**Supplementary Note: Sequential substitutions in a nanobody modelled against a *Salinibacterium* nucleoside deaminase**

The target is a nucleoside deaminase from *Salinibacterium*; the sequence used may be a single domain of it. The binder is a nanobody of 119 residues.

Target sequence: MTAADRPSQITNAMRAALELSADAITAGEFPYGAVVIDAYGVIVGRAHDRVETDDDLTSHAEILAVQDAVRNHGRSLAGCTLVSGVEPCAMCFSAAWTAGVEHLVFGLSMSEMLQLRPDALDEISIDSVALSALTERRISVTSGVLADECRTLWAR
Starting nanobody sequence: QVQLVESGGGLVQAGGSLRLSCAASGIISSIYNMGWYRQAPGKERELVAGIIVSRGFTYYADSVKGRFTISRDNAKNTVYLQMNSLKPEDTAVYYCAASTSGRGSPKYWGQGTQVTVSS

Co-folded model of the target and the binder:
């Protein structure tokens, strides 16, 4: 039996991230969810936002998912993909880059999310493509994965 | 911490106007934004309008753009919502809210004030 192809691995990972986004809502958080998958599509890290839960403004889904992946996969996330419902902010991009993540996948860009929830505005206004271009070890960026499903969680 | 006190709700005819007020007290320096949310019976609470305190930057839900105006009196730490051209669909409990960041949910909420728009 062949392993699931890469697009299917990405779609499955995005569905897992969106389940975490729904869990965030139940926990009283904004619907941020993220997973890290390895080169074989196995989820090695997973989290949703804990900003309110931990009273910690840096407890973003992406940060926590990267930390989880380091515990399960190893110190270097070379070959790994970060998959999140919404485009990572500059802090989260930098954490993923530092850990060795090679690919970013998201459903909604930051600007698309803010059209739905302008009260979620936060500052460092630079997108992932622009951030990647400033680095020697580029991170690939793929957007729009399951975007309609992502919008449903944010349109409330 | 921070306390929010609302006033100005009531009953109004369609096409009329109301002005809501929200006075903030306590640790004002911790507030990132202040704004208004509303909840109609059987519906989820939704954003109406807000203002980022440090920059005076305002934002609105699409359903109220051009009809509602949010403003702030820095000296009184009070936010106002001027509601013009009111429609029956604007009928809801209106809540003042304040957040300490753009990432987190509003941390502080007022008690709510009823706005009823009759046809």
């Amino acid at each position: 039996m062949t392993a699931a192809d890469r697009p299917s691995q990405i779609t499955n990972a995005m569905r897992a991230a969106l389940e975490l986004s729904a869990d965030a809502i139940t926990a009283g958080e904004f619907p941020y969810g993220a997973v890290v998958i390895d080169a074989y599509g196995v989820i090695v890290g997973r989290a949703h936002d804990r900003v309110e839960t931990d009273d910690d403004l840096t407890s973003h889904a992406e940060i926590l998912a990267v930390q989880d992946a380091v515990r399960n996969h190893g110190r270097s996330l070379a070959g790994c993909t970060l998959v999140s419902g919404v485009e990572p902010c500059a802090m989260c991009f930098s954490a993923a880059w530092t850990a060795g993540v090679e690919h970013l996948v998201f459903g909604l860009s930051m600007s698309e999310m803010l059209q739905l929830r302008p009260d979620a505005l936060d500052e460092i206004s630079i997108d992932s493509v622009a951030l990647s271009a400033l680095t020697e070890r580029r991170i690939s960026v793929t957007s729009g994965v399951l975007a309609d499903e992502c919008r449903t969680l944010w349109a409330r | 911490q921070v306390q929010l006190v609302e006033s100005g709700g009531g009953l109004v005819q369609a096409g009329g106007s109301l002005r809501l007020s929200c006075a903030a007290s306590g640790i004002i320096s911790s507030i990132y934004n202040m704004g208004w949310y509303r909840q109609a019976p059987g519906k989820e609470r939704e954003l109406v309008a807000g203002i980022i305190v440090s920059r005076g930057f305002t934002y609105y839900a699409d359903s109220v753009k051009g009809r509602f105006t949010i403003s702030r009196d820095n000296a009184k730490n009070t936010v106002y919502l001027q509601m013009n051209s009111l429609k029956p669909e604007d009928t809801a409990v209106y809540y003042c809210a304040a957040s300490t960041s753009g990432r987190g949910s509003p941390k502080y909420w007022g008690q709510g004030t009823q706005v009823t728009v009759s046809s």

Both chains are numbered sequentially, so nanobody positions do not follow an antibody numbering scheme. All structures here are models, and all effects on binding are predictions obtained by scoring those modelled interfaces; nothing was measured.

The modelled site combines target loops with a helical segment. The loops contribute G28, E29, F30, Y32, D49, V51, E52, L57 and H60, then a second stretch, P118 to L121 and E123. A61 and E62 are helical. The surface is therefore mixed: acidic side chains (D49, E52, E62, D119, E123) lie among nonpolar ones (F30, V51, L57, P118, L121).

In the starting model, nanobody R103, in CDR3, contacts target Y32 and H60, forms salt bridges with D49 and E62, and hydrogen-bonds to H60. Also in CDR3, S101 packs against L57 and the S105 backbone hydrogen-bonds to E52. In CDR2, I52 and F57 pack on L121, while Y59 lies against P118 and D119. From the framework, L47 covers P118 and D119, Y37 hydrogen-bonds to D119, and E44 pairs with R156. Each mutant below is compared with the template, the best design at that point.

Mutant 1 carries R103F, in CDR3. It is predicted to bind more weakly, and the template is retained. R103 holds D49 and E62 through salt bridges and also touches target Y32 and H60. The model gives no reliable placement for F103, so its own contacts cannot be read. Phenylalanine is large but uncharged, and probably cannot replace the arginine's pairing with two acids.

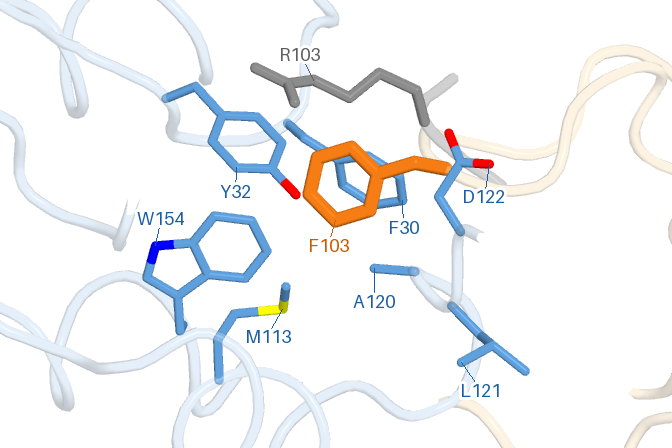
Close-up of R103F laid onto the earlier design's pose, with the old side chain in gray, the new one in orange and target residues including F30, Y32, L121 and D122 in blue. The close-ups each come from a single predicted structure, whose polar contacts are dashed; the discussion ignores those that don't recur across predictions.

Mutant 2 carries R103K at the same CDR3 position. A large predicted loss follows, and the template stands. Lysine keeps the positive charge that faces D49 and E62, yet the modelled complex is not dependable enough to show where K103 goes. Charge alone appears insufficient here; the larger, more polar head group of arginine may matter too.

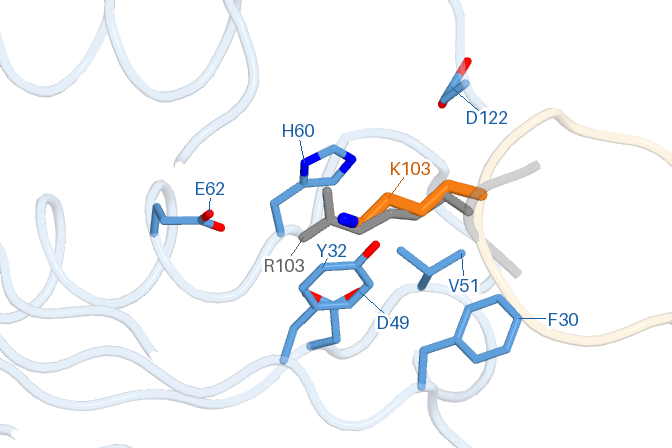
Close-up of R103K laid onto the earlier design's pose, with target residues including Y32, D49, H60 and E62.

Mutant 3 carries R103Y. The modelled interface deteriorates badly, and the template does not change. Tyrosine offers an aromatic ring and a polar hydroxyl in place of the charged group that pairs with D49 and E62. Its position is not confidently modelled, but the missing positive charge is a likely contributor to the loss.

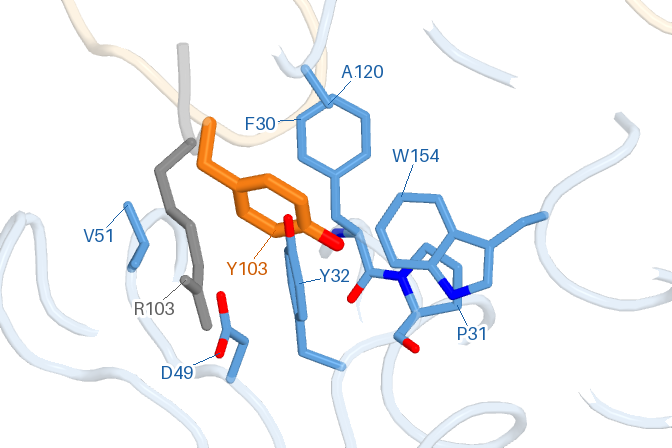
Close-up of R103Y laid onto the earlier design's pose, with target residues including F30, Y32, D49 and V51.

Mutant 4 carries G104P, next to R103 in CDR3. Predicted affinity is lower, and the template is kept. G104 makes only slight contact with F30, V51 and E52, so little direct packing is at stake. No trustworthy arrangement emerges for P104. Proline is bulkier than glycine and may fit poorly in this close-packed stretch.

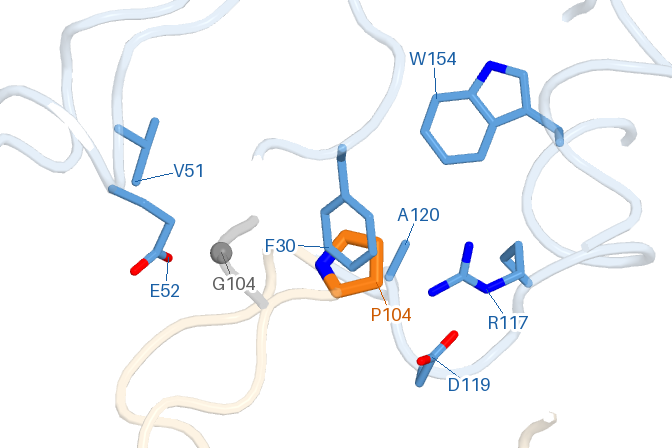
Close-up of G104P laid onto the earlier design's pose, with target residues including F30, V51, E52 and D119.

Mutant 5 carries I52A, in CDR2. Predicted affinity is essentially unchanged, and the template is not replaced. I52 packs on L121, whereas the smaller A52 has no lasting contact with the target. Elsewhere, nanobody Y32 gains a hydrogen bond to target E123, which may offset the lost nonpolar contact.

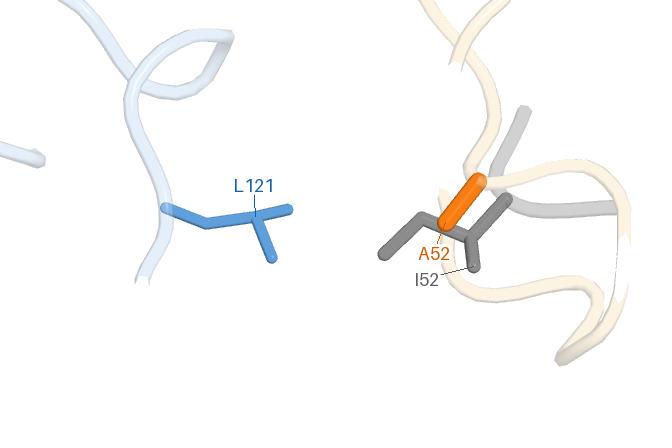
Close-up of I52A, with target residue L121.

Mutant 6 carries G102L, in CDR3. It is predicted to bind more weakly, so the template remains. G102 lightly touches F30, D119, A120 and L121. Leucine adds nonpolar bulk near L121, but the model does not place it with confidence. The added size may be hard to accommodate, though no reliable contacts confirm this.

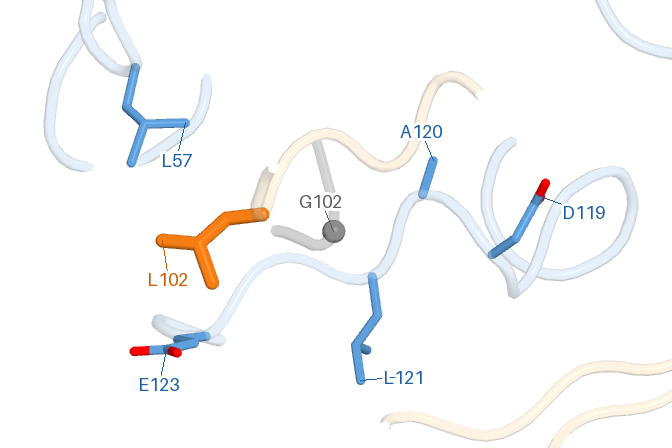
Close-up of G102L, with target residues L57, D119, A120, L121 and E123.

Mutant 7 carries R103V. The predicted loss is large, and the template is unaltered. Valine is smaller than arginine and has no charge or polar group with which to engage D49, E62 or H60. The absence of a confident model hides any new packing, but losing the salt bridges plausibly accounts for part of the result.

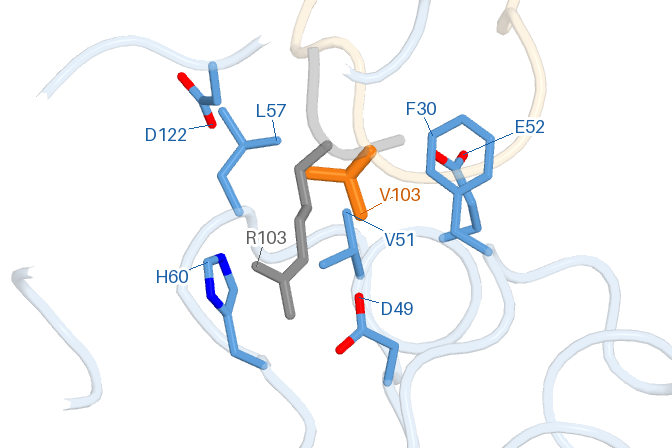
Close-up of R103V laid onto the earlier design's pose, with target residues including D49, V51, L57 and H60.

Mutant 8 carries I52M, in CDR2. The modelled interface neither improves nor deteriorates appreciably, and the template continues. Both I52 and M52 pack on L121. The two side chains are nonpolar and of comparable bulk, which probably explains why the exchange makes so little difference.

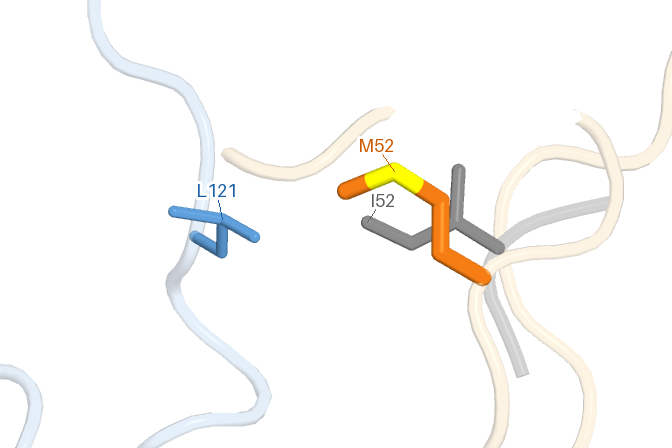
Close-up of I52M, with target residue L121.

Mutant 9 carries R103W. A predicted loss results, and the template is held. Tryptophan brings the largest aromatic surface to a position where R103 touches target Y32 and H60. It still lacks the charge that pairs with D49 and E62, and size probably does not compensate. Its actual placement remains uncertain.

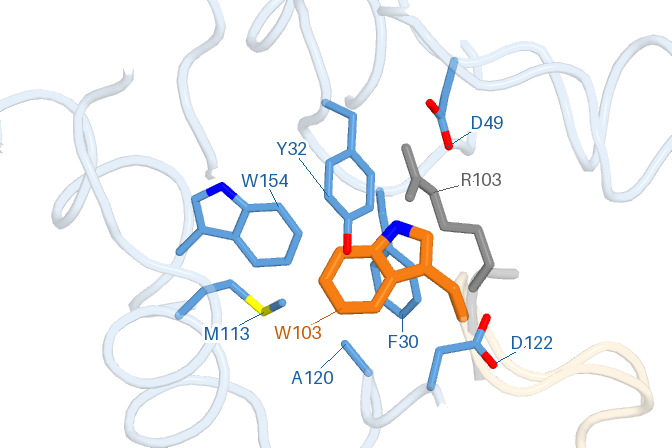
Close-up of R103W laid onto the earlier design's pose, with target residues including F30, Y32, D49 and W154.

Mutant 10 carries R103D. It is predicted to bind much more weakly, and the template persists. The substitution reverses the charge at a position that faces two target acids, D49 and E62. Repulsion is the likely problem, although the model offers no dependable view of D103 itself.

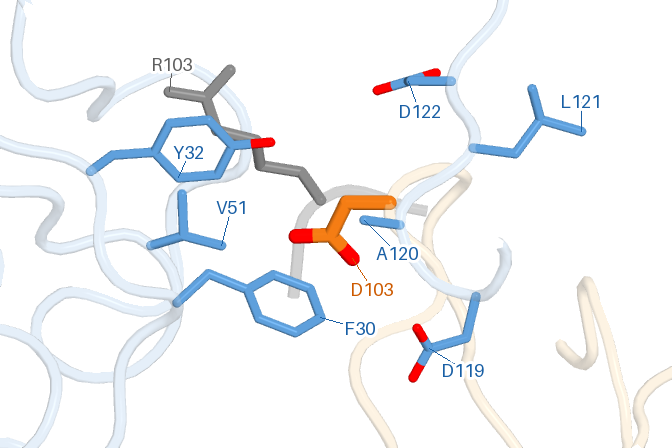
Close-up of R103D laid onto the earlier design's pose, with target residues including F30, Y32, V51 and D122.

Mutant 11 carries Y59I, at the CDR2 end of the interface. Predicted affinity is lower, and the template carries on. Y59 lies against P118 and D119. Isoleucine keeps some nonpolar bulk but loses the aromatic ring and the hydroxyl, which may reduce its fit to this mixed surface. The new contacts cannot be read with confidence.

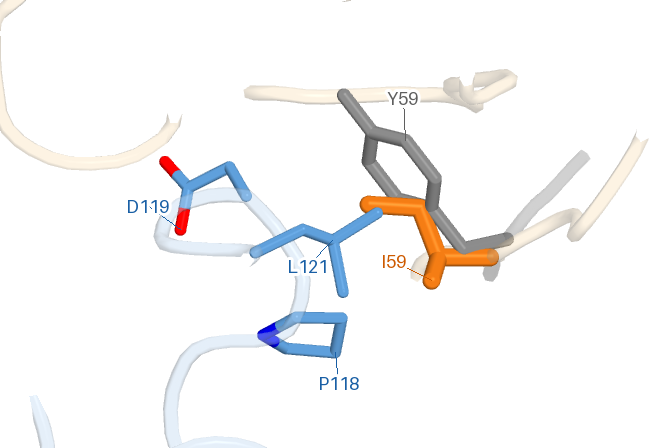
Close-up of Y59I, with target residues P118, D119 and L121.

Mutant 12 carries R103H. The modelled interface deteriorates, and the template is preserved. Histidine is polar and aromatic, but it is shorter than arginine and only weakly basic. It is therefore a poor substitute for a side chain that pairs with both D49 and E62. No settled position for H103 is available to test that inference.

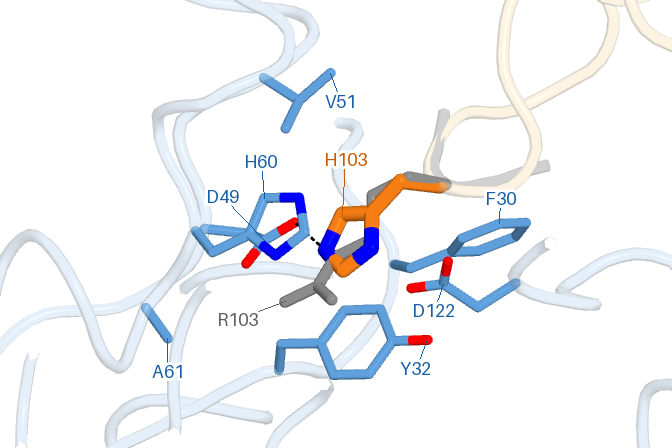
Close-up of R103H laid onto the earlier design's pose, with target residues including Y32, D49, H60 and A61.

Mutant 13 carries S105P, late in CDR3. A large predicted gain follows, and S105P is carried forward in the new template. The S105 backbone hydrogen bond to E52 disappears, as does the packing of S101 on L57. In exchange, P105 packs against G28, E29 and F30. Proline's nonpolar surface probably suits this patch, particularly F30, better than the small polar serine.

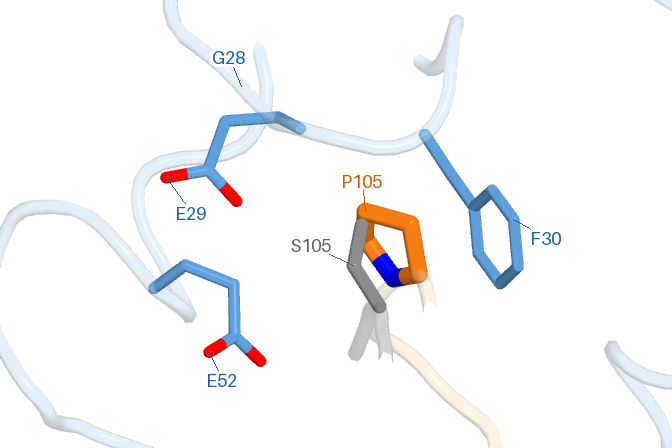
Close-up of S105P, with target residues G28, E29, F30 and E52.

Mutant 14 adds Y59D, in CDR2, to the P105 template. It is predicted to bind far more weakly, and the template stays as it is. Y59 packs on P118 and D119, but D59 retains only the contact with P118, and nanobody F57 loses its packing on L121. A small acidic side chain is probably unwelcome beside the target's own D119.

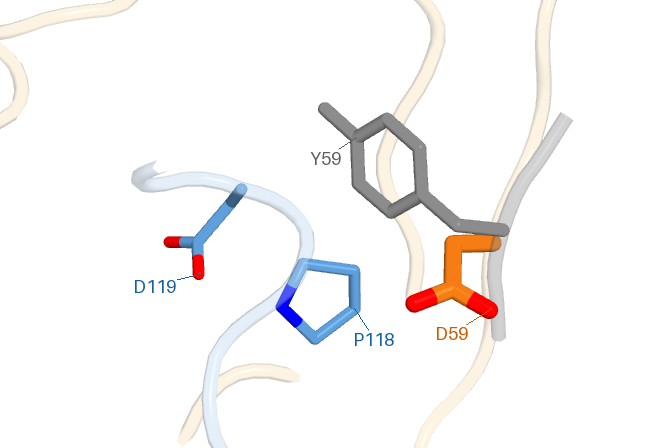
Close-up of Y59D, with target residues P118 and D119.

Mutant 15 carries I52T, in CDR2. Predicted affinity holds level, and the template is not updated. T52 only grazes L121, where I52 packs on it. Meanwhile Y59 gains packing on L121, and G102 forms a backbone-to-backbone hydrogen bond with the same residue. These additions may balance the weaker contact of the smaller, more polar threonine.

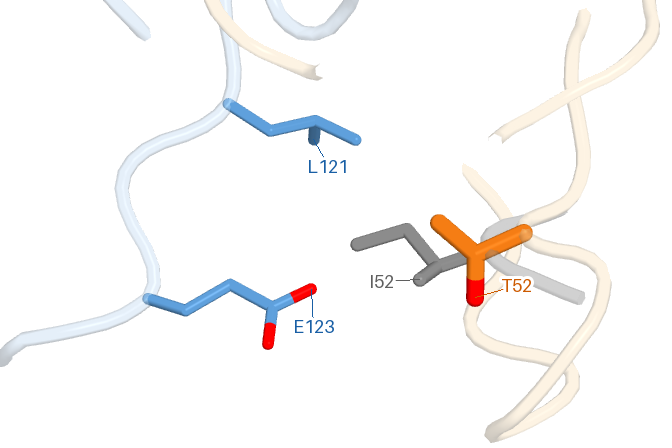
Close-up of I52T, with target residues L121 and E123.

Mutant 16 carries G102E, in CDR3. There is no meaningful predicted change, and the template endures. The nanobody shifts on the target: the E102 backbone hydrogen-bonds to R117, but its acidic side chain comes close to E123, a like charge. Nanobody R55 gains a salt bridge with D122 and F57 packs on D122, while Y37 loses its hydrogen bond to D119. The gains and losses may roughly cancel.

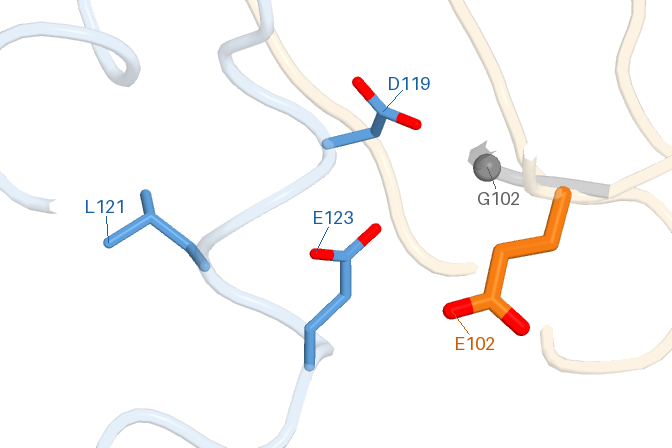
Close-up of G102E, with target residues D119, L121 and E123.

Mutant 17 carries R103K, now tested with P105 present. It shows a predicted loss, and the template is maintained. Here R103 also packs on V51. K103 is placed this time: it packs on V51, L57, H60 and D122, and its side chain hydrogen-bonds to the D122 backbone. The salt bridges with D49 and E62 are gone, which probably outweighs the new contacts.

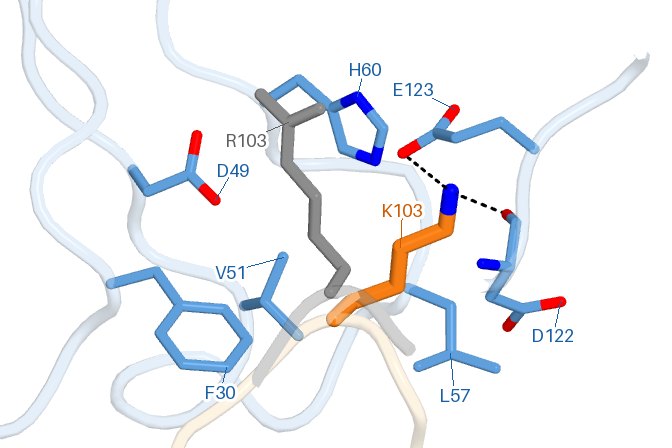
Close-up of R103K, with target residues including D49, V51, H60 and D122.

Mutant 18 carries F57R, in CDR2. It is predicted to bind more tightly, and F57R joins S105P in the template. F57 packs on L121, whereas R57 only brushes L121 and E123. Around it, nanobody Y32 and Y59 both gain packing on L121, and G102 gains a backbone-to-backbone hydrogen bond with it. A positive charge near E123 may also help, but the model shows no salt bridge from R57.

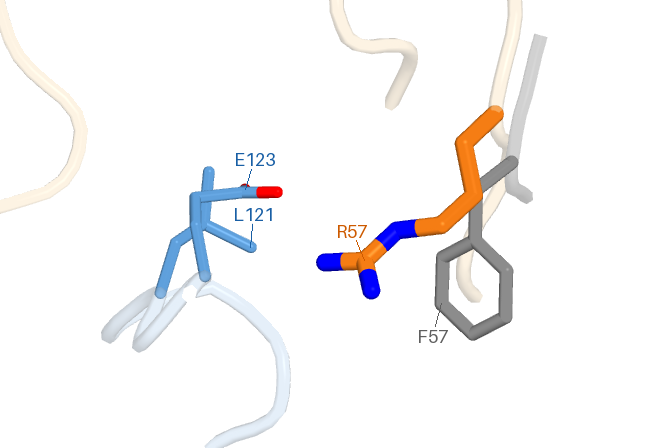
Close-up of F57R, with target residues L121 and E123.

The best design overall is the last template, which carries S105P + F57R. It is predicted to bind far more tightly than the starting nanobody, and its modelled interface is held with moderate confidence.

Sequence of the best design: QVQLVESGGGLVQAGGSLRLSCAASGIISSIYNMGWYRQAPGKERELVAGIIVSRGRTYYADSVKGRFTISRDNAKNTVYLQMNSLKPEDTAVYYCAASTSGRGPPKYWGQGTQVTVSS

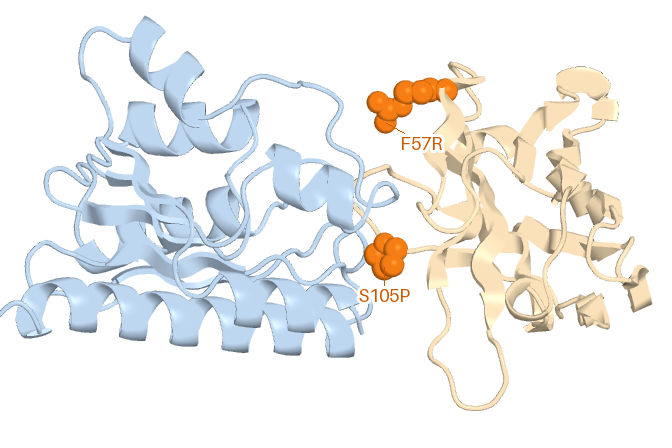
The whole complex of the best design, with the target in pale blue, the nanobody in pale orange and the side chains that differ from the start shown as orange spheres.

For this target, the predictions favor a nanobody that anchors itself through arginine at position 103. Aromatic, aliphatic, acidic, histidine and lysine replacements all score lower there, and lysine does so in both templates, so positive charge without arginine's particular head group seems inadequate. Position 105 favors a compact nonpolar side chain against G28, E29 and F30; proline is the only replacement tried. At position 59, tyrosine is preferred beside P118 and D119, with isoleucine worse and aspartate much worse. Position 57 favors arginine over phenylalanine near L121 and E123, although the benefit may come largely from rearranged neighbors. Position 52 is tolerant: alanine, methionine and threonine all perform about as well as isoleucine, so its packing on L121 seems dispensable. Glycine remains a sound choice at 102 and 104, since leucine at 102 and proline at 104 are predicted to weaken binding, while glutamate at 102 is neutral only with a shifted pose. The main things to avoid are losing the paired contacts with D49 and E62, and placing acidic side chains against the target's acidic surface.